Reshaping a minibinder against a bacterial response regulator

The starting design was a 90-residue minibinder that laid a sheet of strands across the helices and loops of its target, a bacterial response regulator.

Target sequence: MASKILYIEDNPYAVQLVRDVMEIYGYELIEAYDGLTGVAVAARERPDLILMDINLPGIDGLEATSRLKASPELSYIPVIAVTANTSYGDRQRCIEAGCDGYVPKPVSIRDLMDTVRAFLVGIPSDTKTASPAPSSASASAFSAQK

Starting design: MSDEEVIEIVDIRYRTRRGREVTFEALIGRRKGERRYVLNFEDEEVAEEVREKMERFYRENGYEVTVRVIPPFEEGGRILFHVSMKAVKR

Predicted structure:
């Protein structure tokens, strides 16, 4: 059964990027476009992991996270903060709200998937690689004199 | 249909038509008869050149190509140019 990931993010273009990534990995992505809807969808769908943008309309991602972690039925779900602001104070606020992980914006596909797969323990990973040189086969496709 | 898929995330070094070298991140999914790409760019010229070359290459080689180009959007203080492509050989 494919892992189910909820992405709570108000920018539909950011959602589509992540959806395209998750489809390649075979994960099911469900989305919510504001914090209140995100909490409701999490309760209904019980995803295996939540990607939480902090800057959301309505209640923000920190408040949404606090609500999820206050619920005994939902508090076990890993919550990964996705945020452009990496200041010390913002990281501390994410920790205090109960975030389990953190991915900076703009999202690197490698950083995102390394973090997601680390929290989906027991899911086979095919690309947990620290910045290796591209493989010759892959690079040849993009050497695209073709 | 097999669900055996090889997935790679690579940094691609690319030389533009004007001779400029850039690097961009690519997610590549490969299955029997199918290639899927998620490409992230921070440079519009590079995004257009790479999309055009890849689309032409696959179409000239008998693939049905579906391309999604997301309108440029700001994320983390950067403007992103996202291209998704699927090539299926029949």
């Amino acid at each position: 059964m494919a892992s189910k990931i909820l992405y709570i993010e108000d920018n539909p273009y950011a959602v589509q990027l992540v959806r395209d990534v998750m489809e390649i990995y075979g994960y099911e992505l469900i989305e919510a476009y504001d914090g209140l809807t995100g909490v409701a969808v999490a309760a209904r769908e019980r995803p295996d992991l939540i990607l939480m943008d902090i800057n959301l309309p309505g209640i923000d991602g920190l408040e949404a996270t606090s609500r999820l972690k206050a619920s005994p039925e939902l508090s076990y779900i890993p919550v990964i903060a996705v945020t452009a602001n990496t200041s010390y104070g913002d990281r501390q606020r994410c920790i205090e709200a109960g975030c389990d992980g953190y991915v900076p914006k703009p999202v690197s596909i490698r950083d995102l998937m390394d973090t997601v797969r680390a929290f989906l323990v027991g899911i086979p990973s095919d690309t947990k690689t620290a910045s290796p040189a591209p493989s010759s086969a892959s690079a040849s496709a993009f050497s695209a004199q073709k | 249909m097999s669900d055996e898929e090889v997935i790679e995330i690579v940094d691609i070094r690319y030389r533009t038509r004007r001779g400029r070298e850039v690097t961009f991140e690519a997610l590549i999914g490969r299955r029997k008869g199918e290639r899927r790409y998620v490409l992230n760019f921070e440079d519009e010229e590079v995004a257009e050149e790479v999309r055009e070359k890849m689309e032409r290459f696959y179409r000239e080689n008998g693939y049905e190509v579906t391309v999604r180009v997301i309108p440029p959007f700001e994320e983390g203080g950067r403007i992103l140019f996202h291209v998704s492509m699927k090539a299926v050989k029949r």

The binder's Ile7, Ile9, Leu27 and Val38 covered a hydrophobic patch formed by the target's Val21, Ile24, Tyr25 and Ile109. Other strands reached the target's Tyr13, Asp20 and Pro106, while its tail, around Phe142, rested against the binder too. Nothing here was measured: every structure and outcome is a prediction. Below, mutations are always in the binder, and the residues they touch are the target's unless stated otherwise.

The first variant changed glutamate 8 to leucine and arginine 78 to valine. The glutamate had hydrogen-bonded to Ser138, and the arginine had rested on Pro106. The pair appeared to leave predicted affinity much lower. No reliable pose emerged, so neither mutation could be singled out.

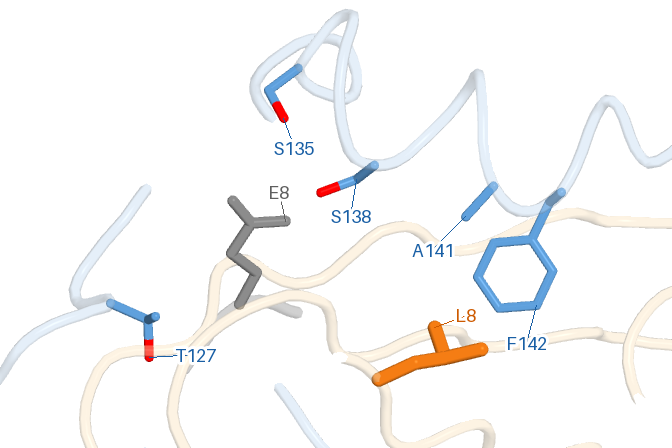
Glutamate 8 to leucine, overlaid on the earlier pose near Ser135, Ser138 and Phe142, with the old side chain gray, the new one orange and target residues blue. Throughout, dashed lines are the polar contacts of just the one model drawn; the discussion ignores those that don't recur across predictions.

Next came glutamate 25 to proline and proline 71 to alanine. The glutamate had hydrogen-bonded to Ser108 and the backbone of Ile109 and Arg110, while the proline touched Tyr13. Here is what the pair did: it cut predicted affinity sharply. The alanine still reached Tyr13, but position 25 lost its hold. Proline cannot make those side-chain bonds and fits strands poorly, making it the likelier cause.

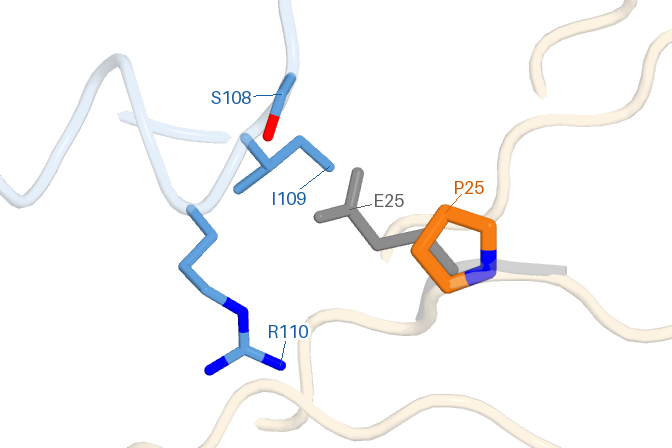
Glutamate 25 to proline, beside Ser108, Ile109 and Arg110.

Valine 38 to threonine altered a residue lying against Asp20, Val21 and Ile109. If tested, this variant would be expected to finish about level with the starting design, which stayed in place. Threonine only grazed those neighbors, but its similar shape perhaps made it tolerable.

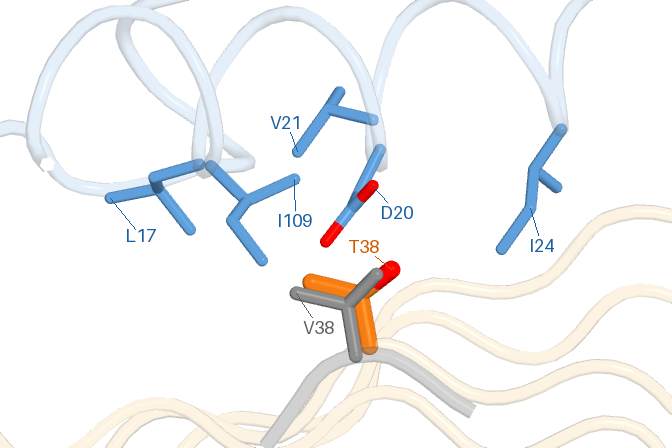
Valine 38 to threonine, among Leu17, Asp20, Val21, Ile24 and Ile109.

Valine 83 to isoleucine involved a position with no stable target contact. It seemed to leave predicted affinity higher, and became the best design so far. The isoleucine made no stable contact either. The binder's Ser84 gained a hydrogen bond to Asp20 and its Glu25 lost one to Ser108, a trade that does not clearly explain the gain.

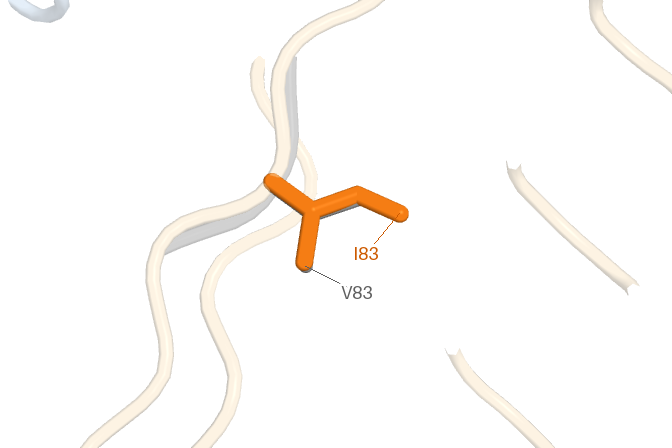
Valine 83 to isoleucine, with no target residue close enough to draw.

The following variant changed leucine 27 to isoleucine, arginine 68 to lysine, isoleucine 70 to valine and serine 84 to proline. The leucine had covered the hydrophobic patch, the arginine and serine had bonded to Asp20, and the isoleucine had touched Tyr13, Gln16 and Leu17. Together they greatly lowered predicted affinity. Position 27 kept its neighbors and the lysine paired with Asp20 and Glu23, but the valine reached only Gln16. Proline lost the hydrogen bond and may have distorted its strand.

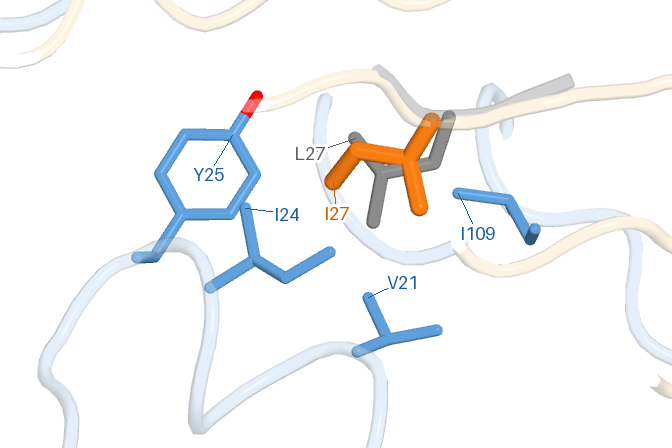
Leucine 27 to isoleucine, against Val21, Ile24, Tyr25 and Ile109.

Glutamate 5 to leucine came with glutamate 75 to aspartate. The former had grazed Ile24, while the latter lay on Lys105 and Pro106 and bonded to the Val107 backbone. This variant was predicted to come out ahead, and both mutations were kept. Leucine settled onto Ile24, and the shorter aspartate added a salt bridge to Lys105 without losing the old contacts. Either could have helped, as could a new bond from the binder's Arg30 to Ser135.

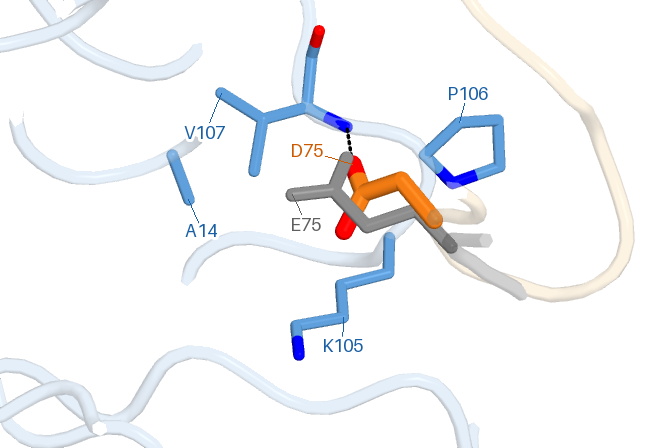
Glutamate 75 to aspartate, near Lys105, Pro106 and Val107.

Then came threonine 16 to glutamine, leucine 27 to tryptophan, arginine 30 to leucine and arginine 36 to serine. The threonine had no stable contact, the leucine sat in the patch, and the arginines had engaged Ser135 and Glu23 plus Ile24, respectively. Modelled affinity appeared to end up lower. The binder took a different pose, with the tryptophan on Pro106, perhaps because the ring was too bulky for the patch.

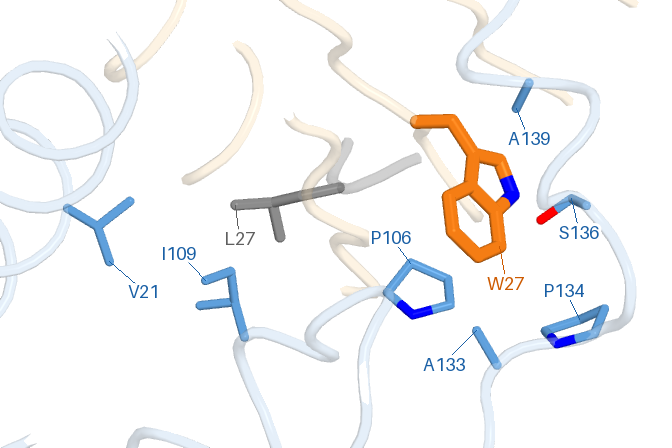
Leucine 27 to tryptophan, with Val21, Pro106 and Ile109.

Isoleucine 28 to asparagine replaced a residue that by now only brushed Ser138. Its effect was to lower predicted affinity. Asparagine brushed Ser138 too, and the bond from the binder's Arg30 to Ser135 disappeared. The contacts explain little, though asparagine generally suits strands less well than isoleucine.

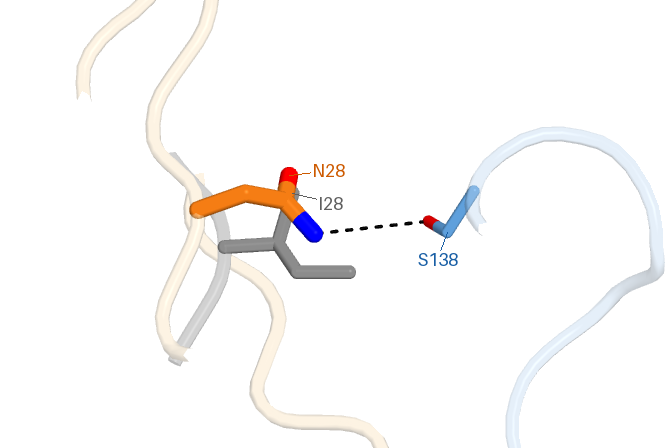
Isoleucine 28 to asparagine, near Ser138.

Another variant combined aspartate 11 to glutamate, methionine 54 to glutamine, proline 71 to alanine and phenylalanine 73 to tryptophan. The aspartate had grazed Arg110, the methionine touched Phe142, the proline Tyr13, and the phenylalanine Tyr13 and Ala14. It was expected to fall far behind the best design so far. Tryptophan added Leu17 and glutamine kept Phe142, but the alanine's touch on Tyr13 weakened and position 11 had no stable partner. No single cause stood out.

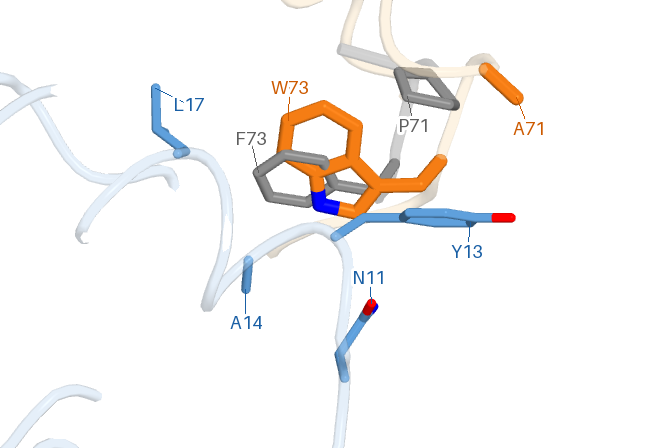
Phenylalanine 73 to tryptophan and proline 71 to alanine, near Tyr13, Ala14 and Leu17.

Isoleucine 7 to valine, leucine 27 to glutamate, arginine 30 to proline and tyrosine 58 to threonine arrived together. The first two positions had covered Ile24 and Tyr25, the arginine had bonded to Ser135, and the tyrosine had skimmed Ala137. Predicted affinity looked much lower, and there was no dependable pose. A charge in the hydrophobic patch and a proline in a strand were both plausible causes.

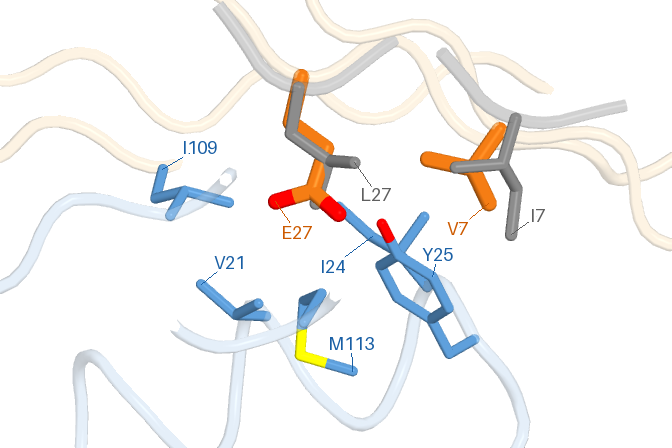
Leucine 27 to glutamate and isoleucine 7 to valine, by Val21, Ile24, Tyr25 and Ile109.

The next set was arginine 30 to serine, phenylalanine 57 to valine, arginine 68 to tyrosine and arginine 78 to alanine. In order, these had contacted Ser135, Ser140 and Ala141, Gln16 and Asp20, and Pro106. What the set did was reduce predicted affinity. Alanine still touched Pro106, but the serine and valine made no stable contact, and tyrosine could not replace the salt bridge to Asp20. Those losses may have added up.

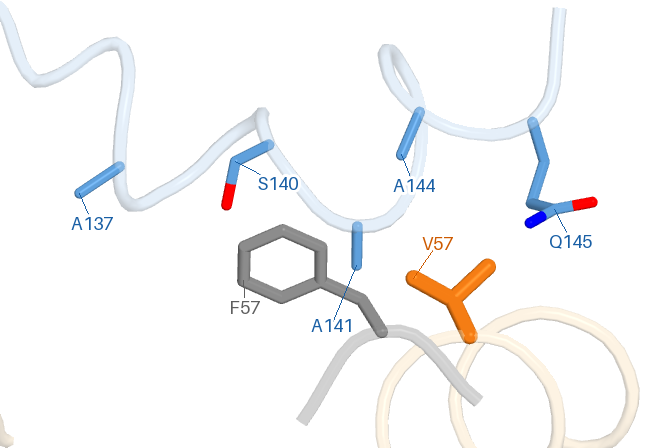
Phenylalanine 57 to valine, near Ser140 and Ala141.

Leucine 27 to phenylalanine, in the patch, was paired with glutamate 49 to proline, which had no stable target contact. In a test, this variant would be expected to trail by a wide margin. The ring traded Ile24 for Arg110, and the binder's Ile9 lost Ile109 and its backbone bond to Arg110. Crowding may have been responsible, although the proline could also have disrupted the binder's helix.

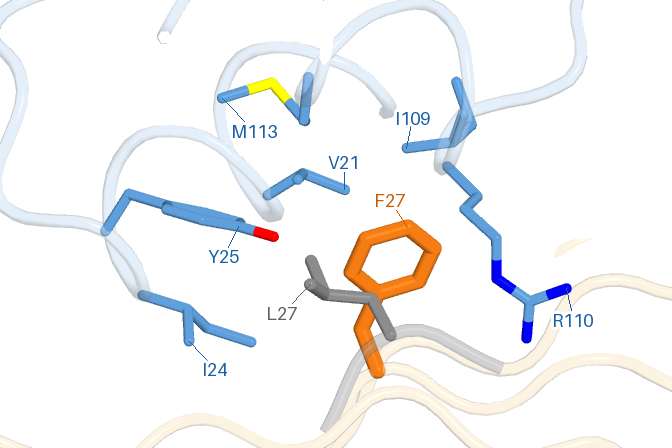
Leucine 27 to phenylalanine, among Val21, Ile24, Tyr25, Ile109 and Arg110.

One variant joined valine 10 to tyrosine, glutamate 25 to phenylalanine, valine 38 to phenylalanine and phenylalanine 57 to serine. Position 10 had skimmed Arg110 and Ser131, 25 had bonded to the Ile109 and Arg110 backbone, 38 had touched Asp20, Val21 and Ile109, and 57 had met the tail. These seemed to leave predicted affinity far lower. No pose could be trusted, perhaps because the new rings crowded the interface and one removed the glutamate's bonds.

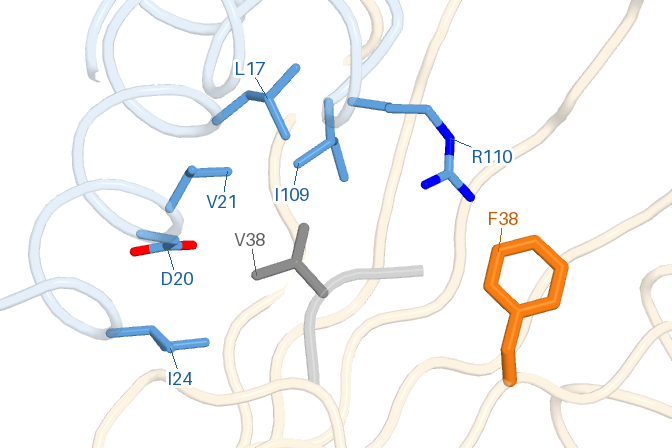
Valine 38 to phenylalanine, overlaid on the earlier pose near Asp20, Val21 and Ile109.

Glutamate 25 to asparagine changed only that residue, which lay against Ser108 and bonded to the Ile109 and Arg110 backbone. Here is what it did: it lowered predicted affinity steeply. The pose shifted, and asparagine merely brushed Ile109. Backbone NH groups at the start of a helix welcome a negative charge, and the shorter, neutral amide probably could not serve them.

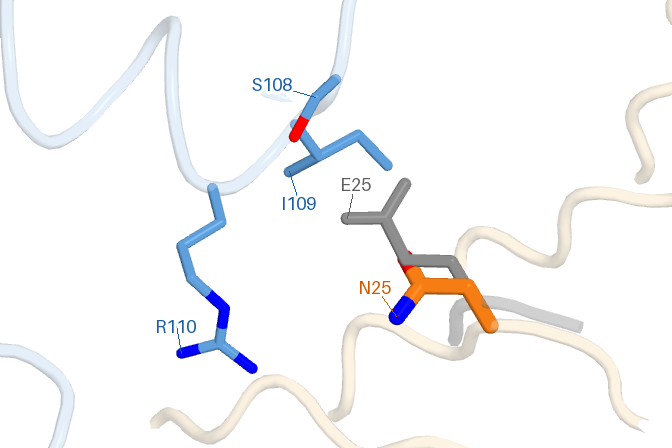
Glutamate 25 to asparagine, beside Ser108, Ile109 and Arg110.

Next were isoleucine 7 to leucine, isoleucine 12 to valine, asparagine 40 to glycine and phenylalanine 57 to tyrosine. Position 7 had touched Ile24 and Tyr25, 12 and 57 the tail, and 40 had skimmed Val107, Ser108 and Ile109. The variant was predicted to land about level and was not kept. Leucine held Tyr25, valine held Phe142, tyrosine moved to Ala144 and Gln145, and glycine made no stable contact. The conservative swaps probably preserved enough packing.

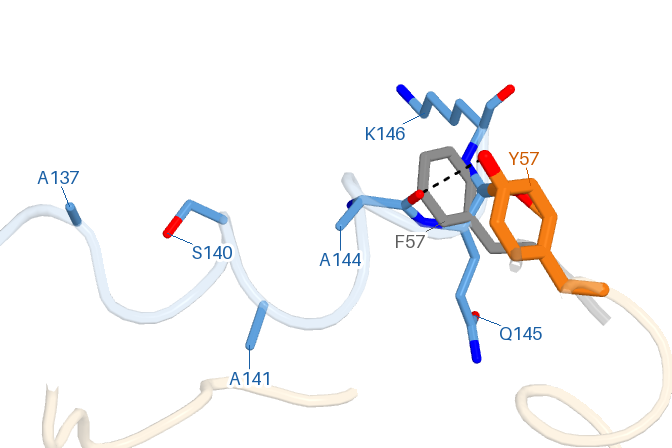
Phenylalanine 57 to tyrosine, near Ser140, Ala141, Ala144 and Gln145.

Lysine 53 to isoleucine and phenylalanine 73 to tyrosine altered residues resting on Gln145 and on Tyr13 and Ala14, respectively. They appeared to leave predicted affinity about where it was, and were set aside. Despite a shifted pose, both new residues kept those partners, which may explain the tie.

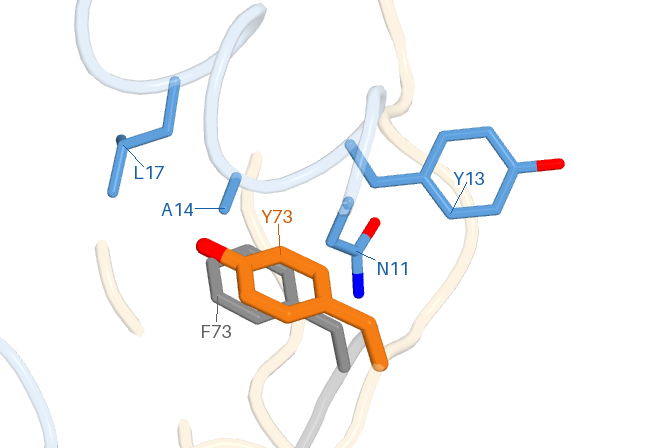
Phenylalanine 73 to tyrosine, near Tyr13, Ala14 and Leu17.

Tyrosine 14 to glutamine and asparagine 40 to leucine came with phenylalanine 57 to tyrosine and phenylalanine 73 to tyrosine. Position 14 had grazed Phe142 and Gln145, 40 had skimmed Val107 through Ile109, 57 had touched Ser140 and Ala141, and 73 Tyr13 and Ala14. The combination raised predicted affinity, and all four were carried forward. The pose shifted, the leucine nestled against Leu17 and Ile109, and the binder's His82 bonded to Asp20. Since both new tyrosines had appeared in level variants, the leucine's hydrophobic packing was an appealing explanation, though it was never isolated.

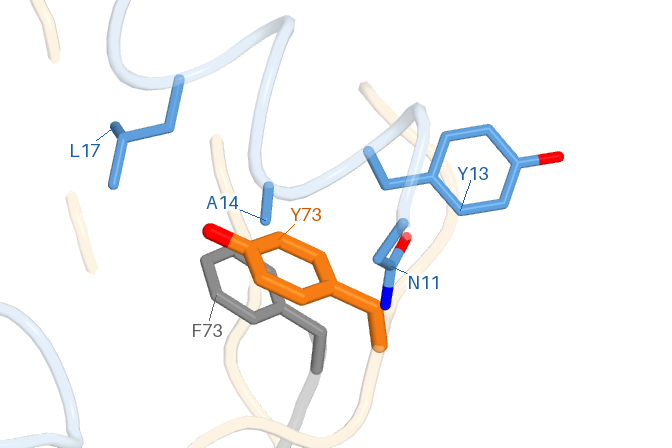
Phenylalanine 73 to tyrosine in this variant, with Asn11, Tyr13, Ala14 and Leu17.

Aspartate 11 to tyrosine changed a residue that now had no stable target contact. It was expected to finish far behind the best design so far. The tyrosine found no stable partner either, yet the binder adopted a different pose. Its contacts did not explain why.

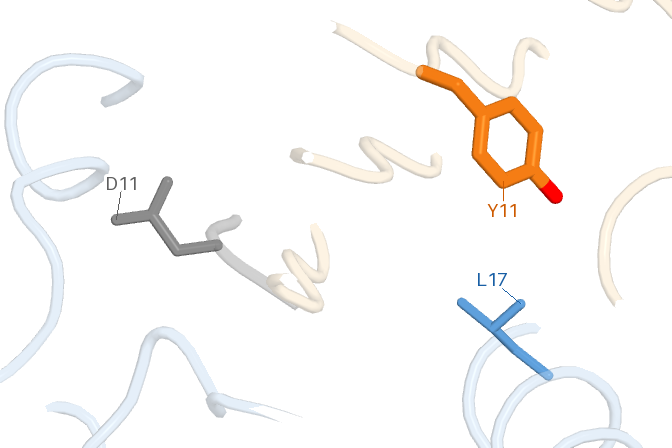
Aspartate 11 to tyrosine near Leu17, with the old binder overlaid on the new pose.

Valine 67 to tyrosine accompanied histidine 82 to tyrosine. The valine had no stable contact, while the histidine touched Gln16 and Leu17 and bonded to Asp20. The pair seemed to leave predicted affinity lower. The tyrosine at 82 kept the Asp20 bond and added bonds to the Gln16 and Leu17 backbone, but the pose shifted. Either larger ring may have cost more than those bonds returned.

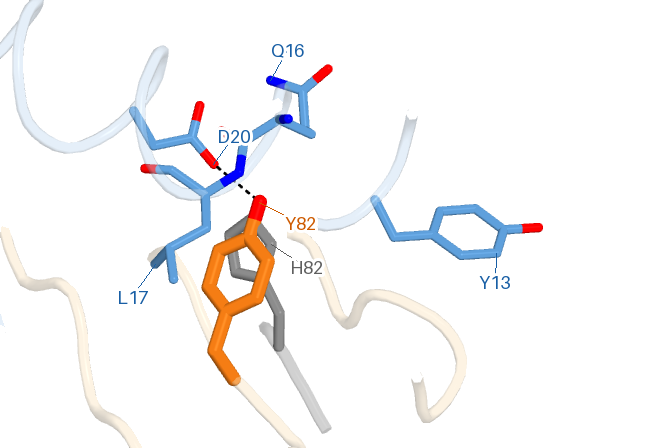
Histidine 82 to tyrosine, by Tyr13, Gln16, Leu17 and Asp20.

The best design overall therefore carried Leu5, Gln14, Leu40, Tyr57, Tyr73, Asp75 and Ile83. It was predicted to bind far better than the start, with a confidently modelled interface.

Final design: MSDELVIEIVDIRQRTRRGREVTFEALIGRRKGERRYVLLFEDEEVAEEVREKMERYYRENGYEVTVRVIPPYEDGGRILFHISMKAVKR

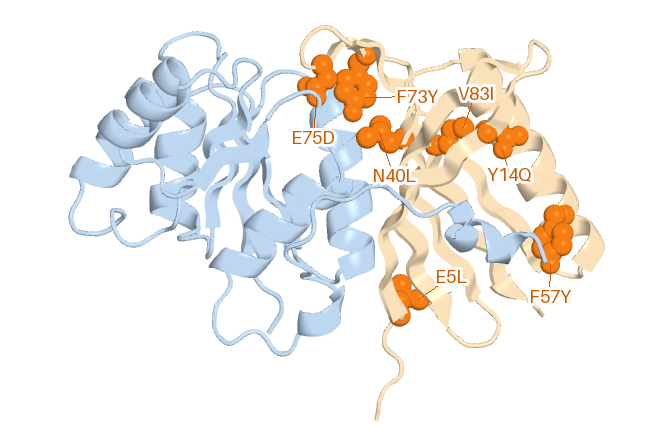
The final complex, with the target pale blue, the binder pale orange and the mutated side chains as orange spheres.

For this target, the predictions favor aliphatic side chains at binder positions 5, 7, 9, 27, 38 and 40, covering the target's Leu17, Val21, Ile24, Tyr25 and Ile109, though threonine was tolerated at 38. The clearest preference is for glutamate at 25, bonding to the backbone of the target's Ile109 and Arg110. Around that core, they favor the binder's Arg68 and His82 facing Asp20, its Asp75 facing Lys105, and its Pro71 with phenylalanine or tyrosine at 73 against Tyr13. They argue against tyrosine at 11 and asparagine at 25 or 28. Less certainly, because other mutations came along, they also discourage replacing the binder's Leu27, especially with a ring or a charge, and putting new prolines into its strands or helix.